The target is a DUF6527 family protein from Cytophagales.

Target sequence: MKRLRQWWNRWLVFTGQRLPSYSYQYVSDFPDARQVHTVYLLGKPGREWLVGFLCPCNCGQFIELSLLPTTKPRWKLAVHANEDTVSLRPSVWRTVGCRSHFFLTNGLIKWC

Starting nanobody, numbered sequentially along the chain: EVQLVESGGGLVQAGGSLRLSCVASGIIISRRLLAWYRQPPGNERDWVATIYRHLLFYADSVKGRFTVSRDNAKNTLYLQMNSLEPEDTATYYCWDFATDIWGQGTLVTVSS

Computed backbone of the complex, before any changes:
């Protein structure tokens, strides 16, 4: 039933009846061909190094965020496996380019 | 078959320098997440440094003293260790995240 619910949610997003939700995928290297609304987790469960995803403003930029406590800035990741979504803290604020500023919470973009 | 072979360890006086090498075979290291770990005598393996593409990360205990790098033509990962302290005494391992393969290690002993 998870696949059918995911397909139905994608249909609702396509028709404009629901906001797009970001899902996640664990990877060993960020792909060159990147899917929209997908958060790439560079790592394994419990050992994530980086997060990457296409900027939600649709500018085409790939955002890369460090999860390592020894870096600044660094983000904290929450994986919600039952909902197939993730959350990030703090907000993402791009100081160049599109200058997008947002939270990713439970797979949804909350613009600032 | 993936193999990682460390070399360059030895006995060095406190304040000295060493460069460790990790020669990879069976993989192309140019874009991979690769790391150095160390295991002090009688202790657990500790993270030292990571390289992923253009990104470099260091444990707080080695920042400013150690530099991780790679030579893609030689398929070799390096760890330049400067200002060595007796607390740096350990067996140093290189590690490939994608395959979860470790090298056999190279011993570094720092004397006072």
């Amino acid at each position: 039933m998870k696949r059918l619910r995911q397909w139905w949610n994608r249909w609702l997003v396509f028709t404009g009846q629901r906001l797009p939700s970001y899902s996640y995928q664990y990877v060993s290297d960020f792909p060159d061909a990147r899917q929209v609304h997908t958060v790439y987790l560079l790592g394994k469960p419990g050992r994530e190094w980086l997060v990457g995803f296409l900027c939600p403003c649709n500018c085409g930029q790939f955002i890369e965020l460090s999860l390592l406590p020894t870096t600044k800035p660094r983000w904290k990741l929450a994986v919600h496996a039952n909902e197939d979504t993730v959350s990030l803290r703090p907000s993402v604020w791009r100081t160049v380019g599109c200058r997008s500023h947002f939270f990713l919470t439970n797979g949804l973009i909350k613009w600032c | 078959e993936v193999q990682l072979v460390e070399s360059g360890g030895g006995l060095v006086q406190a304040g000295g320098s060493l460069r460790l090498s990790c020669v990879a075979s069976g993989i192309i290291i140019s874009r991979r997440l690769l790391a150095w770990y160390r295991q002090p005598p009688g202790n657990e393996r500790d993270w030292v440094a990571t390289i992923y593409r253009h990104l470099l990360f260091y444990a707080d205990s080695v920042k400013g003293r150690f530099t991780v790098s790679r030579d893609n033509a030689k398929n070799t990962l390096y760890l330049q260790m400067n200002s060595l302290e007796p607390e740096d005494t350990a067996t140093y391992y290189c590690w490939d995240f994608a395959t979860d393969i470790w090298g056999q290690g190279t011993l570094v002993t720092v004397s006072s």

Every structure and effect reported here comes from a computational prediction of the interface, not from measurement.

The first step, F57N in the binder's CDR2, sends computed binding sharply down. F57 rests against target L50, L68 and T71, whereas the asparagine variant cannot be placed on the target reliably. A small polar amide is probably a poor substitute for a ring on this largely nonpolar patch. The starting design remains the parent sequence, the best so far and the basis for the next edit.

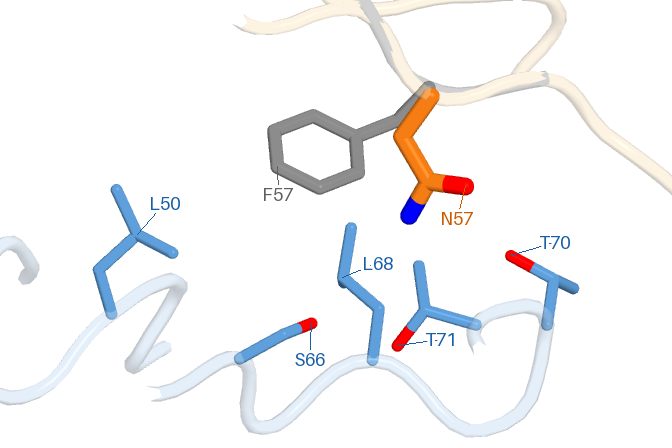
F57N laid onto the parent's pose near target L50, L68 and T71, with the old side chain gray, the new one orange and target residues blue. Dashes in these pictures mark polar contacts in a single prediction; the text counts only contacts that most of the models share.

With Y52R, also in CDR2, computed binding goes far down. The tyrosine hydrogen-bonds to target D29 and the backbone of F30, and it packs against both residues as well as L42 and L50. Arginine could in principle pair with D29, but the variant has no dependable pose, which suggests that charge cannot replace the ring's fit.

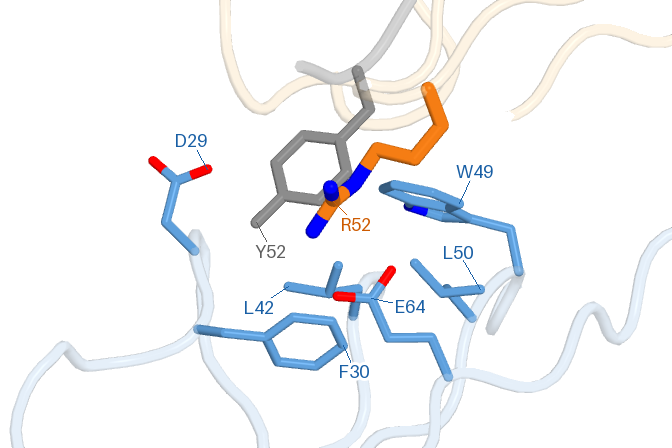
Y52R among target D29, F30, L42 and L50.

L33A in CDR1 lowers computed binding. Leucine touches both L42 and W49 on the target's strands, while alanine reaches only W49. Binder Y52 and F57 pick up contacts with W49, but binder W47 loses its own, and the hydrogen bonds from binder Y58 and K63 to target T70 disappear. The interface seems to shift around the vacated space without making up for it.

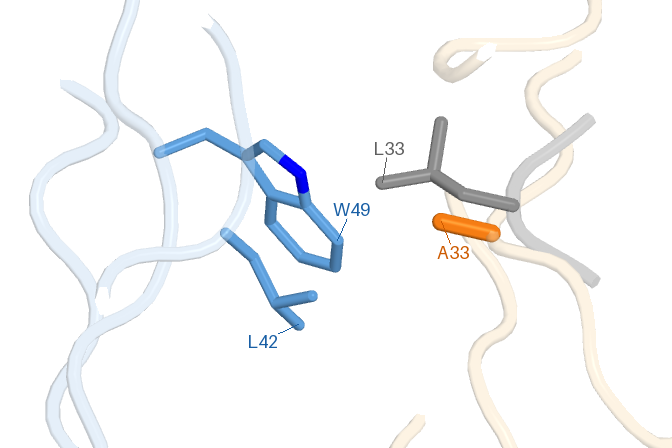
L33A beside target L42 and W49.

Computed binding goes up with L55F in CDR2. The phenylalanine keeps leucine's contact with target L50 and also lies against E64, so the gain plausibly comes from covering more of the strand surface. This variant becomes the parent sequence.

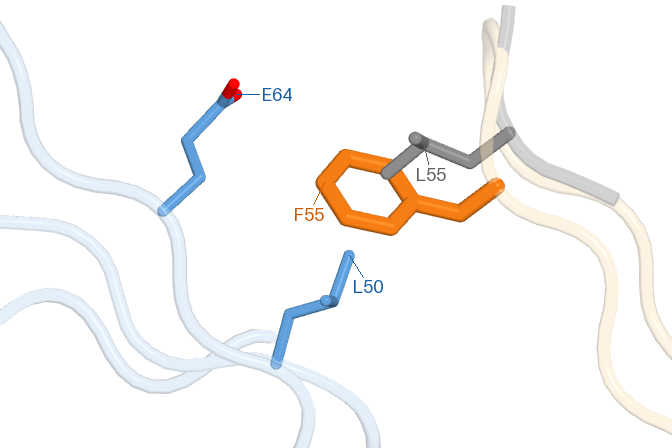
L55F with target L50 and E64.

D100E in CDR3 leaves computed binding about level. The aspartate has no stable partner, whereas the longer glutamate forms salt bridges with target K44 and R47, and binder W95 gains a contact with R47. These additions bring no clear benefit, perhaps because the charges are already well solvated by water. The edit is not kept.

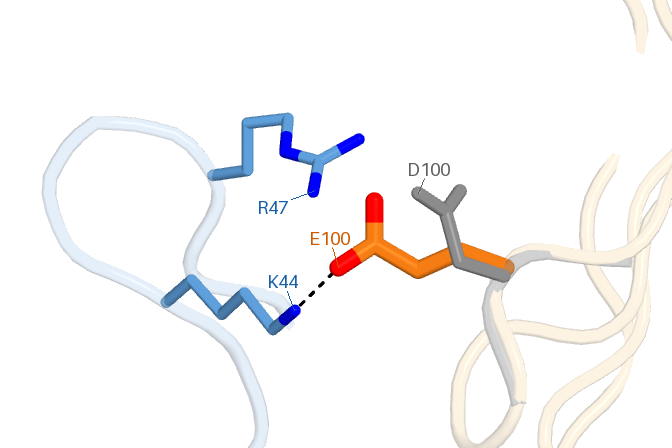
D100E near target K44 and R47.

At the next step, F57Y, computed binding drops steeply. Only a hydroxyl is added to the CDR2 ring that sits against target L50, L68 and T71, yet the predicted arrangement becomes uncertain. Taken with F57N, this suggests a close-fitting site that accepts polar groups poorly.

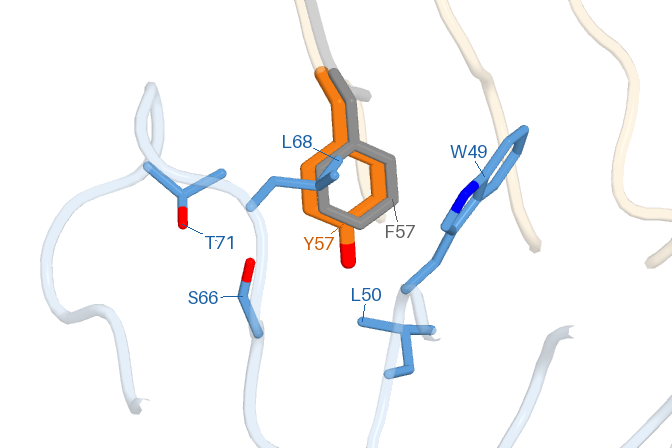
F57Y among target W49, L50, S66, L68 and T71.

Y58S in CDR2 makes little difference to computed binding and is not carried forward. Both residues hydrogen-bond to target T70 through their own backbone, which likely explains why the ring can be removed without a clear cost.

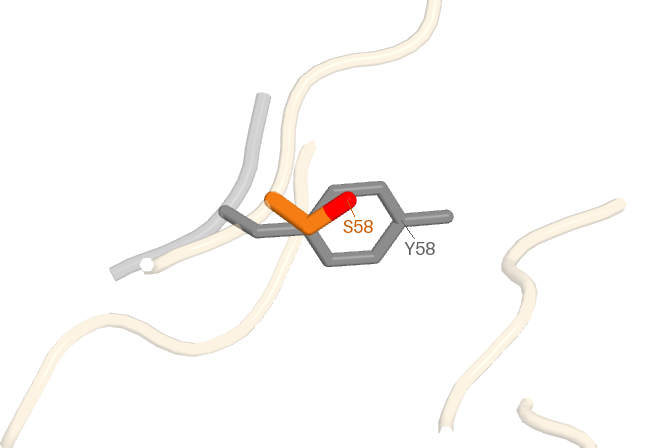
Y58S, with no target residue close enough to be drawn.

R31Y in CDR1 takes computed binding down by a wide margin. The arginine forms salt bridges with D29 and D32 in a target loop and hydrogen-bonds to the backbone of F30. No credible pose emerges with tyrosine, which lacks the positive charge that suits this acidic loop.

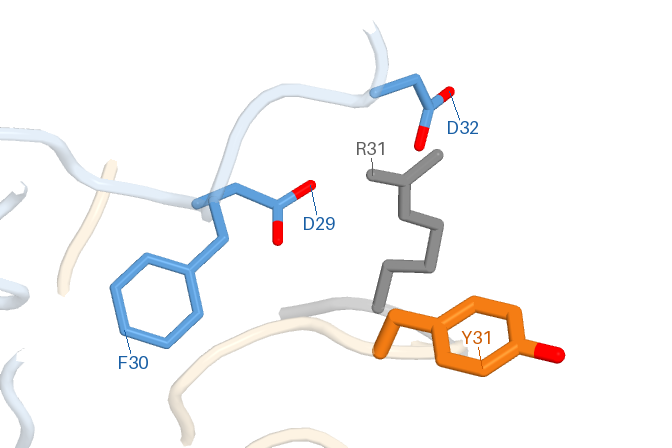
R31Y laid onto the parent's pose by target D29, F30 and D32.

Computed binding also falls heavily with R53L in CDR2. R53 grips the same target loop through a salt bridge with D29 and a hydrogen bond to the F30 backbone, although it lies near the like charge of target R34. Leucine would remove that possible repulsion but can make neither bond, and the complex becomes poorly defined. The attractions appear to outweigh the nearby charge.

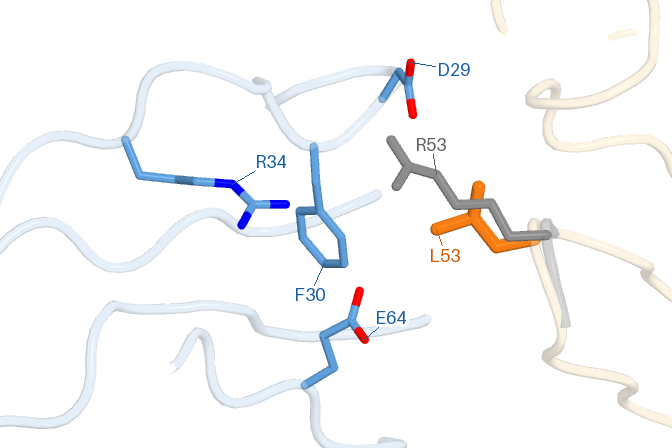
R53L laid onto the parent's pose near target D29, F30 and R34.

After W95M in CDR3, computed binding is essentially unchanged. The tryptophan only grazes target W49, and the methionine makes similarly faint contact with R47. Binder F97 meanwhile gives up target S28, gains contacts with R47 and W49, and forms a backbone hydrogen bond to K44. The changes may offset one another, and the parent sequence keeps W95.

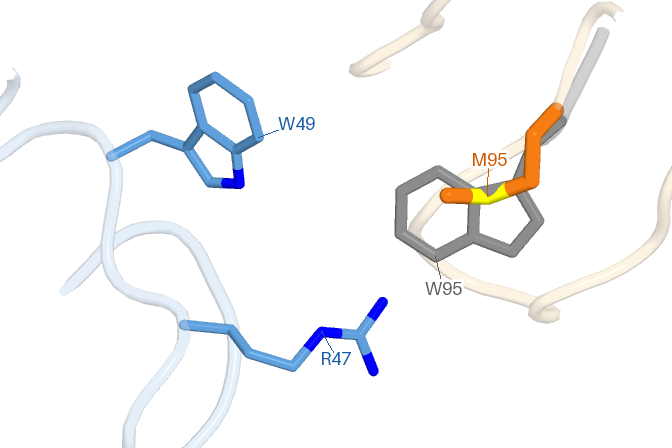
W95M beside target R47 and W49.

R31T brings a large fall in computed binding. In place of arginine's salt bridges to target D29 and D32 and its bond to the F30 backbone, threonine just brushes D29. A short, neutral side chain seems unable to hold this loop, even with a hydroxyl available.

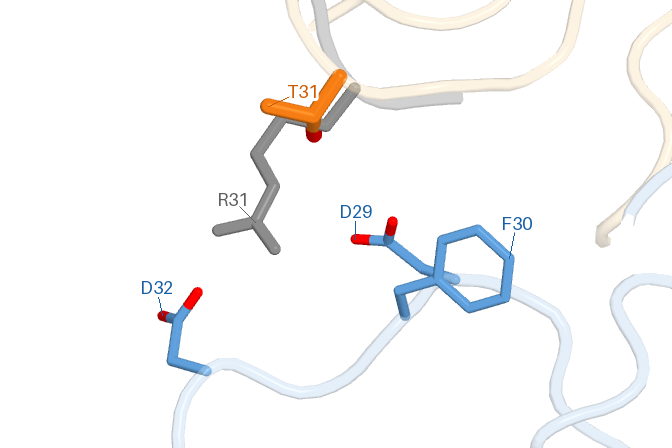
R31T with target D29, F30 and D32.

With Y52L, computed binding goes down strongly, and the binder's placement is unresolved. Leucine could offer nonpolar surface to target L42 and L50, but it has neither tyrosine's flat ring nor the hydroxyl for bonding to D29 and F30. Hydrophobicity alone appears insufficient at this CDR2 position.

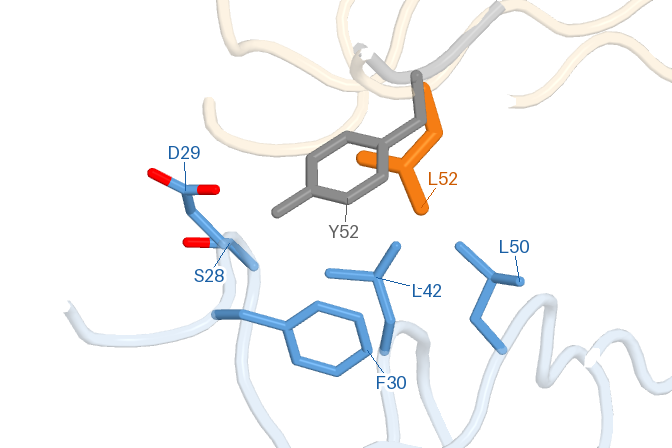
Y52L laid onto the parent's pose among target D29, F30, L42 and L50.

The CDR3 edit F97Y drives computed binding far down. The phenylalanine lies against target S28, G43 and K44, and the tyrosine variant has no trustworthy pose to compare with it. The added hydroxyl may crowd the site by lengthening a rigid ring, though the contacts do not establish this.

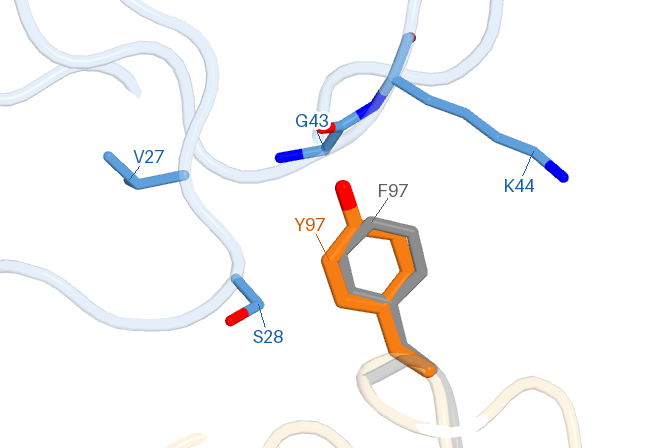
F97Y laid onto the parent's pose near target S28, G43 and K44.

L33Y cuts computed binding severely. The CDR1 leucine nestles against target L42 and W49, while tyrosine leaves the docking in doubt. Since alanine also does worse here, the space probably suits a medium-sized nonpolar side chain, with tyrosine too bulky or too polar.

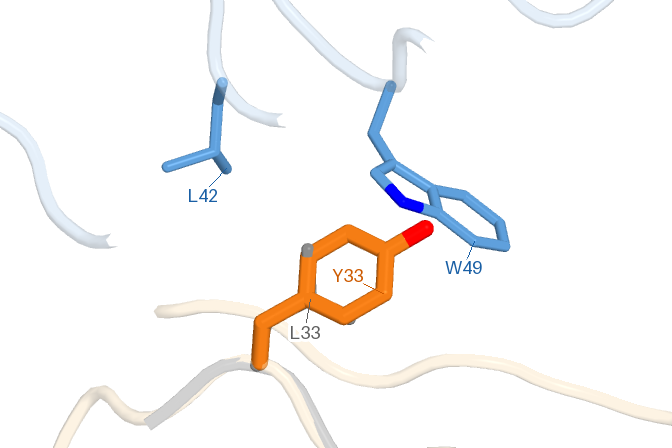
L33Y laid onto the parent's pose next to target L42 and W49.

Computed binding goes down markedly with Y52T, which again yields no reliable complex. Threonine retains a hydroxyl but is probably too short to bond to target D29 and F30 while also packing against L42 and L50. Arginine, leucine and threonine each supply only part of what tyrosine offers.

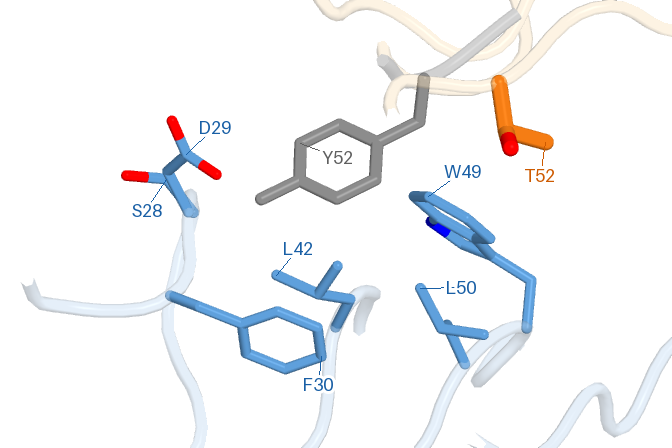
Y52T among target D29, F30, L42 and L50.

T50A in CDR2 raises computed binding. Both threonine and alanine touch target W49, and the only contact change is that binder L33 loses target L42, so the contacts do not explain the gain. A small nonpolar group may simply sit more comfortably against the tryptophan. The parent sequence now carries L55F/T50A.

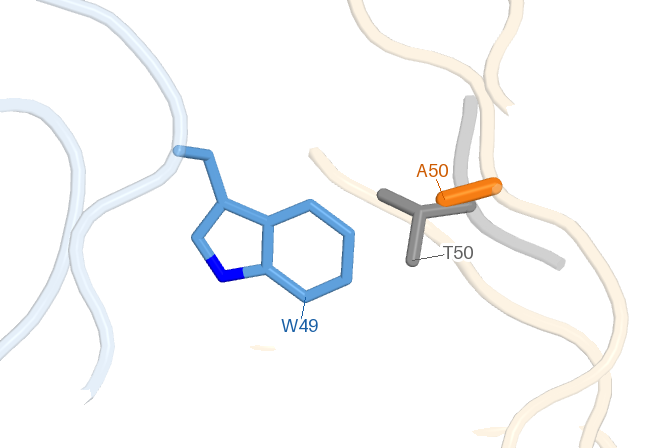
T50A against target W49.

The conservative edit R31K moves computed binding down. Lysine keeps the positive charge but makes only marginal contact with target D29 and D32, without arginine's salt bridges or its hydrogen bond to F30. With the tyrosine and threonine results, this suggests that the loop needs the reach and multiple hydrogen-bond donors of the guanidinium group as well as its charge.

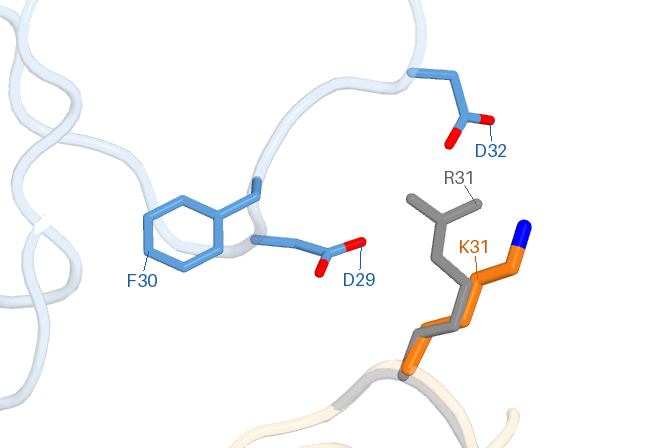
R31K near target D29, F30 and D32.

With F97Q in CDR3, computed binding goes up. The ring's packing against target S28, G43 and K44 gives way to a backbone hydrogen bond to K44. Elsewhere, binder L33 regains target L42 and binder W95 settles against W49. A slimmer, flexible side chain may let CDR3 sit better, a reading that also fits the loss with the bulkier tyrosine. The edit is kept.

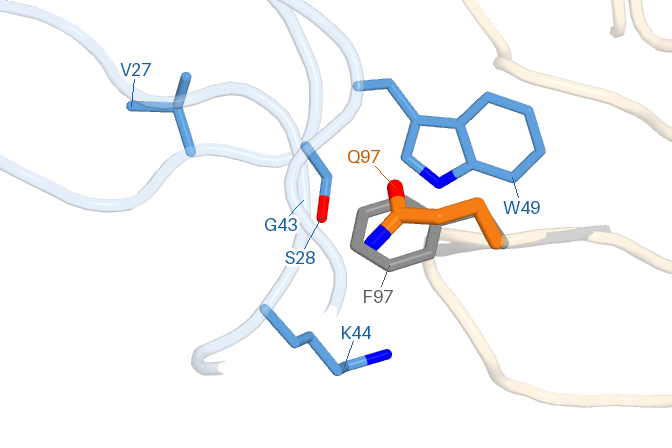
F97Q with target S28, G43, K44 and W49.

The best design overall carries T50A/L55F/F97Q. Its computed binding is far above that of the starting nanobody, and its interface is predicted with confidence.

Final sequence: EVQLVESGGGLVQAGGSLRLSCVASGIIISRRLLAWYRQPPGNERDWVAAIYRHFLFYADSVKGRFTVSRDNAKNTLYLQMNSLEPEDTATYYCWDQATDIWGQGTLVTVSS

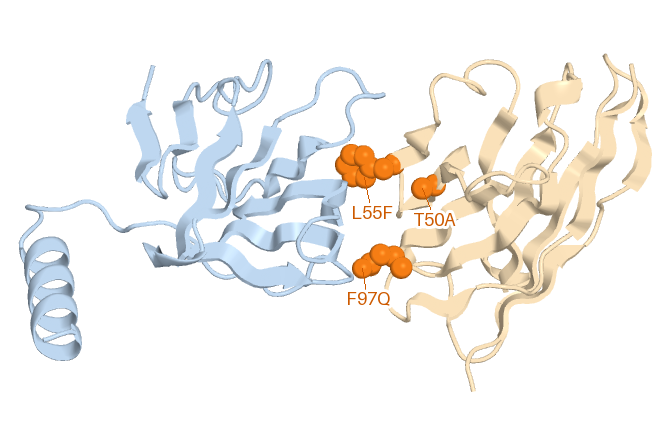
The whole final complex, with the target pale blue, the binder pale orange and the side chains changed by T50A/L55F/F97Q as orange spheres.

Against this target, the predictions favor a binder that holds the acidic loop at D29, F30 and D32 while covering the neighboring nonpolar surface at L42, W49, L50 and L68. Binder R31 and R53 carry the charged part of the interface, and arginine is preferred at both, with even lysine falling short at 31. Binder Y52 links the two regions and appears to need both its ring and its hydroxyl.

On the nonpolar surface, the predictions favor close matching of size in the binder: leucine at 33 against target L42 and W49, alanine at 50 against W49, and phenylalanine at 55 and 57 around L50. At binder position 97, which bonds through its backbone to target K44 in the final design, glutamine is preferred to either ring tried. Binder positions 58, 95 and 100 tolerate the substitutions tested, and extra salt bridges from 100 add no clear predicted benefit. The changes to avoid are replacing binder R31, R53 or Y52, putting a polar group at 57, using tyrosine at 97, and making 33 much smaller or larger.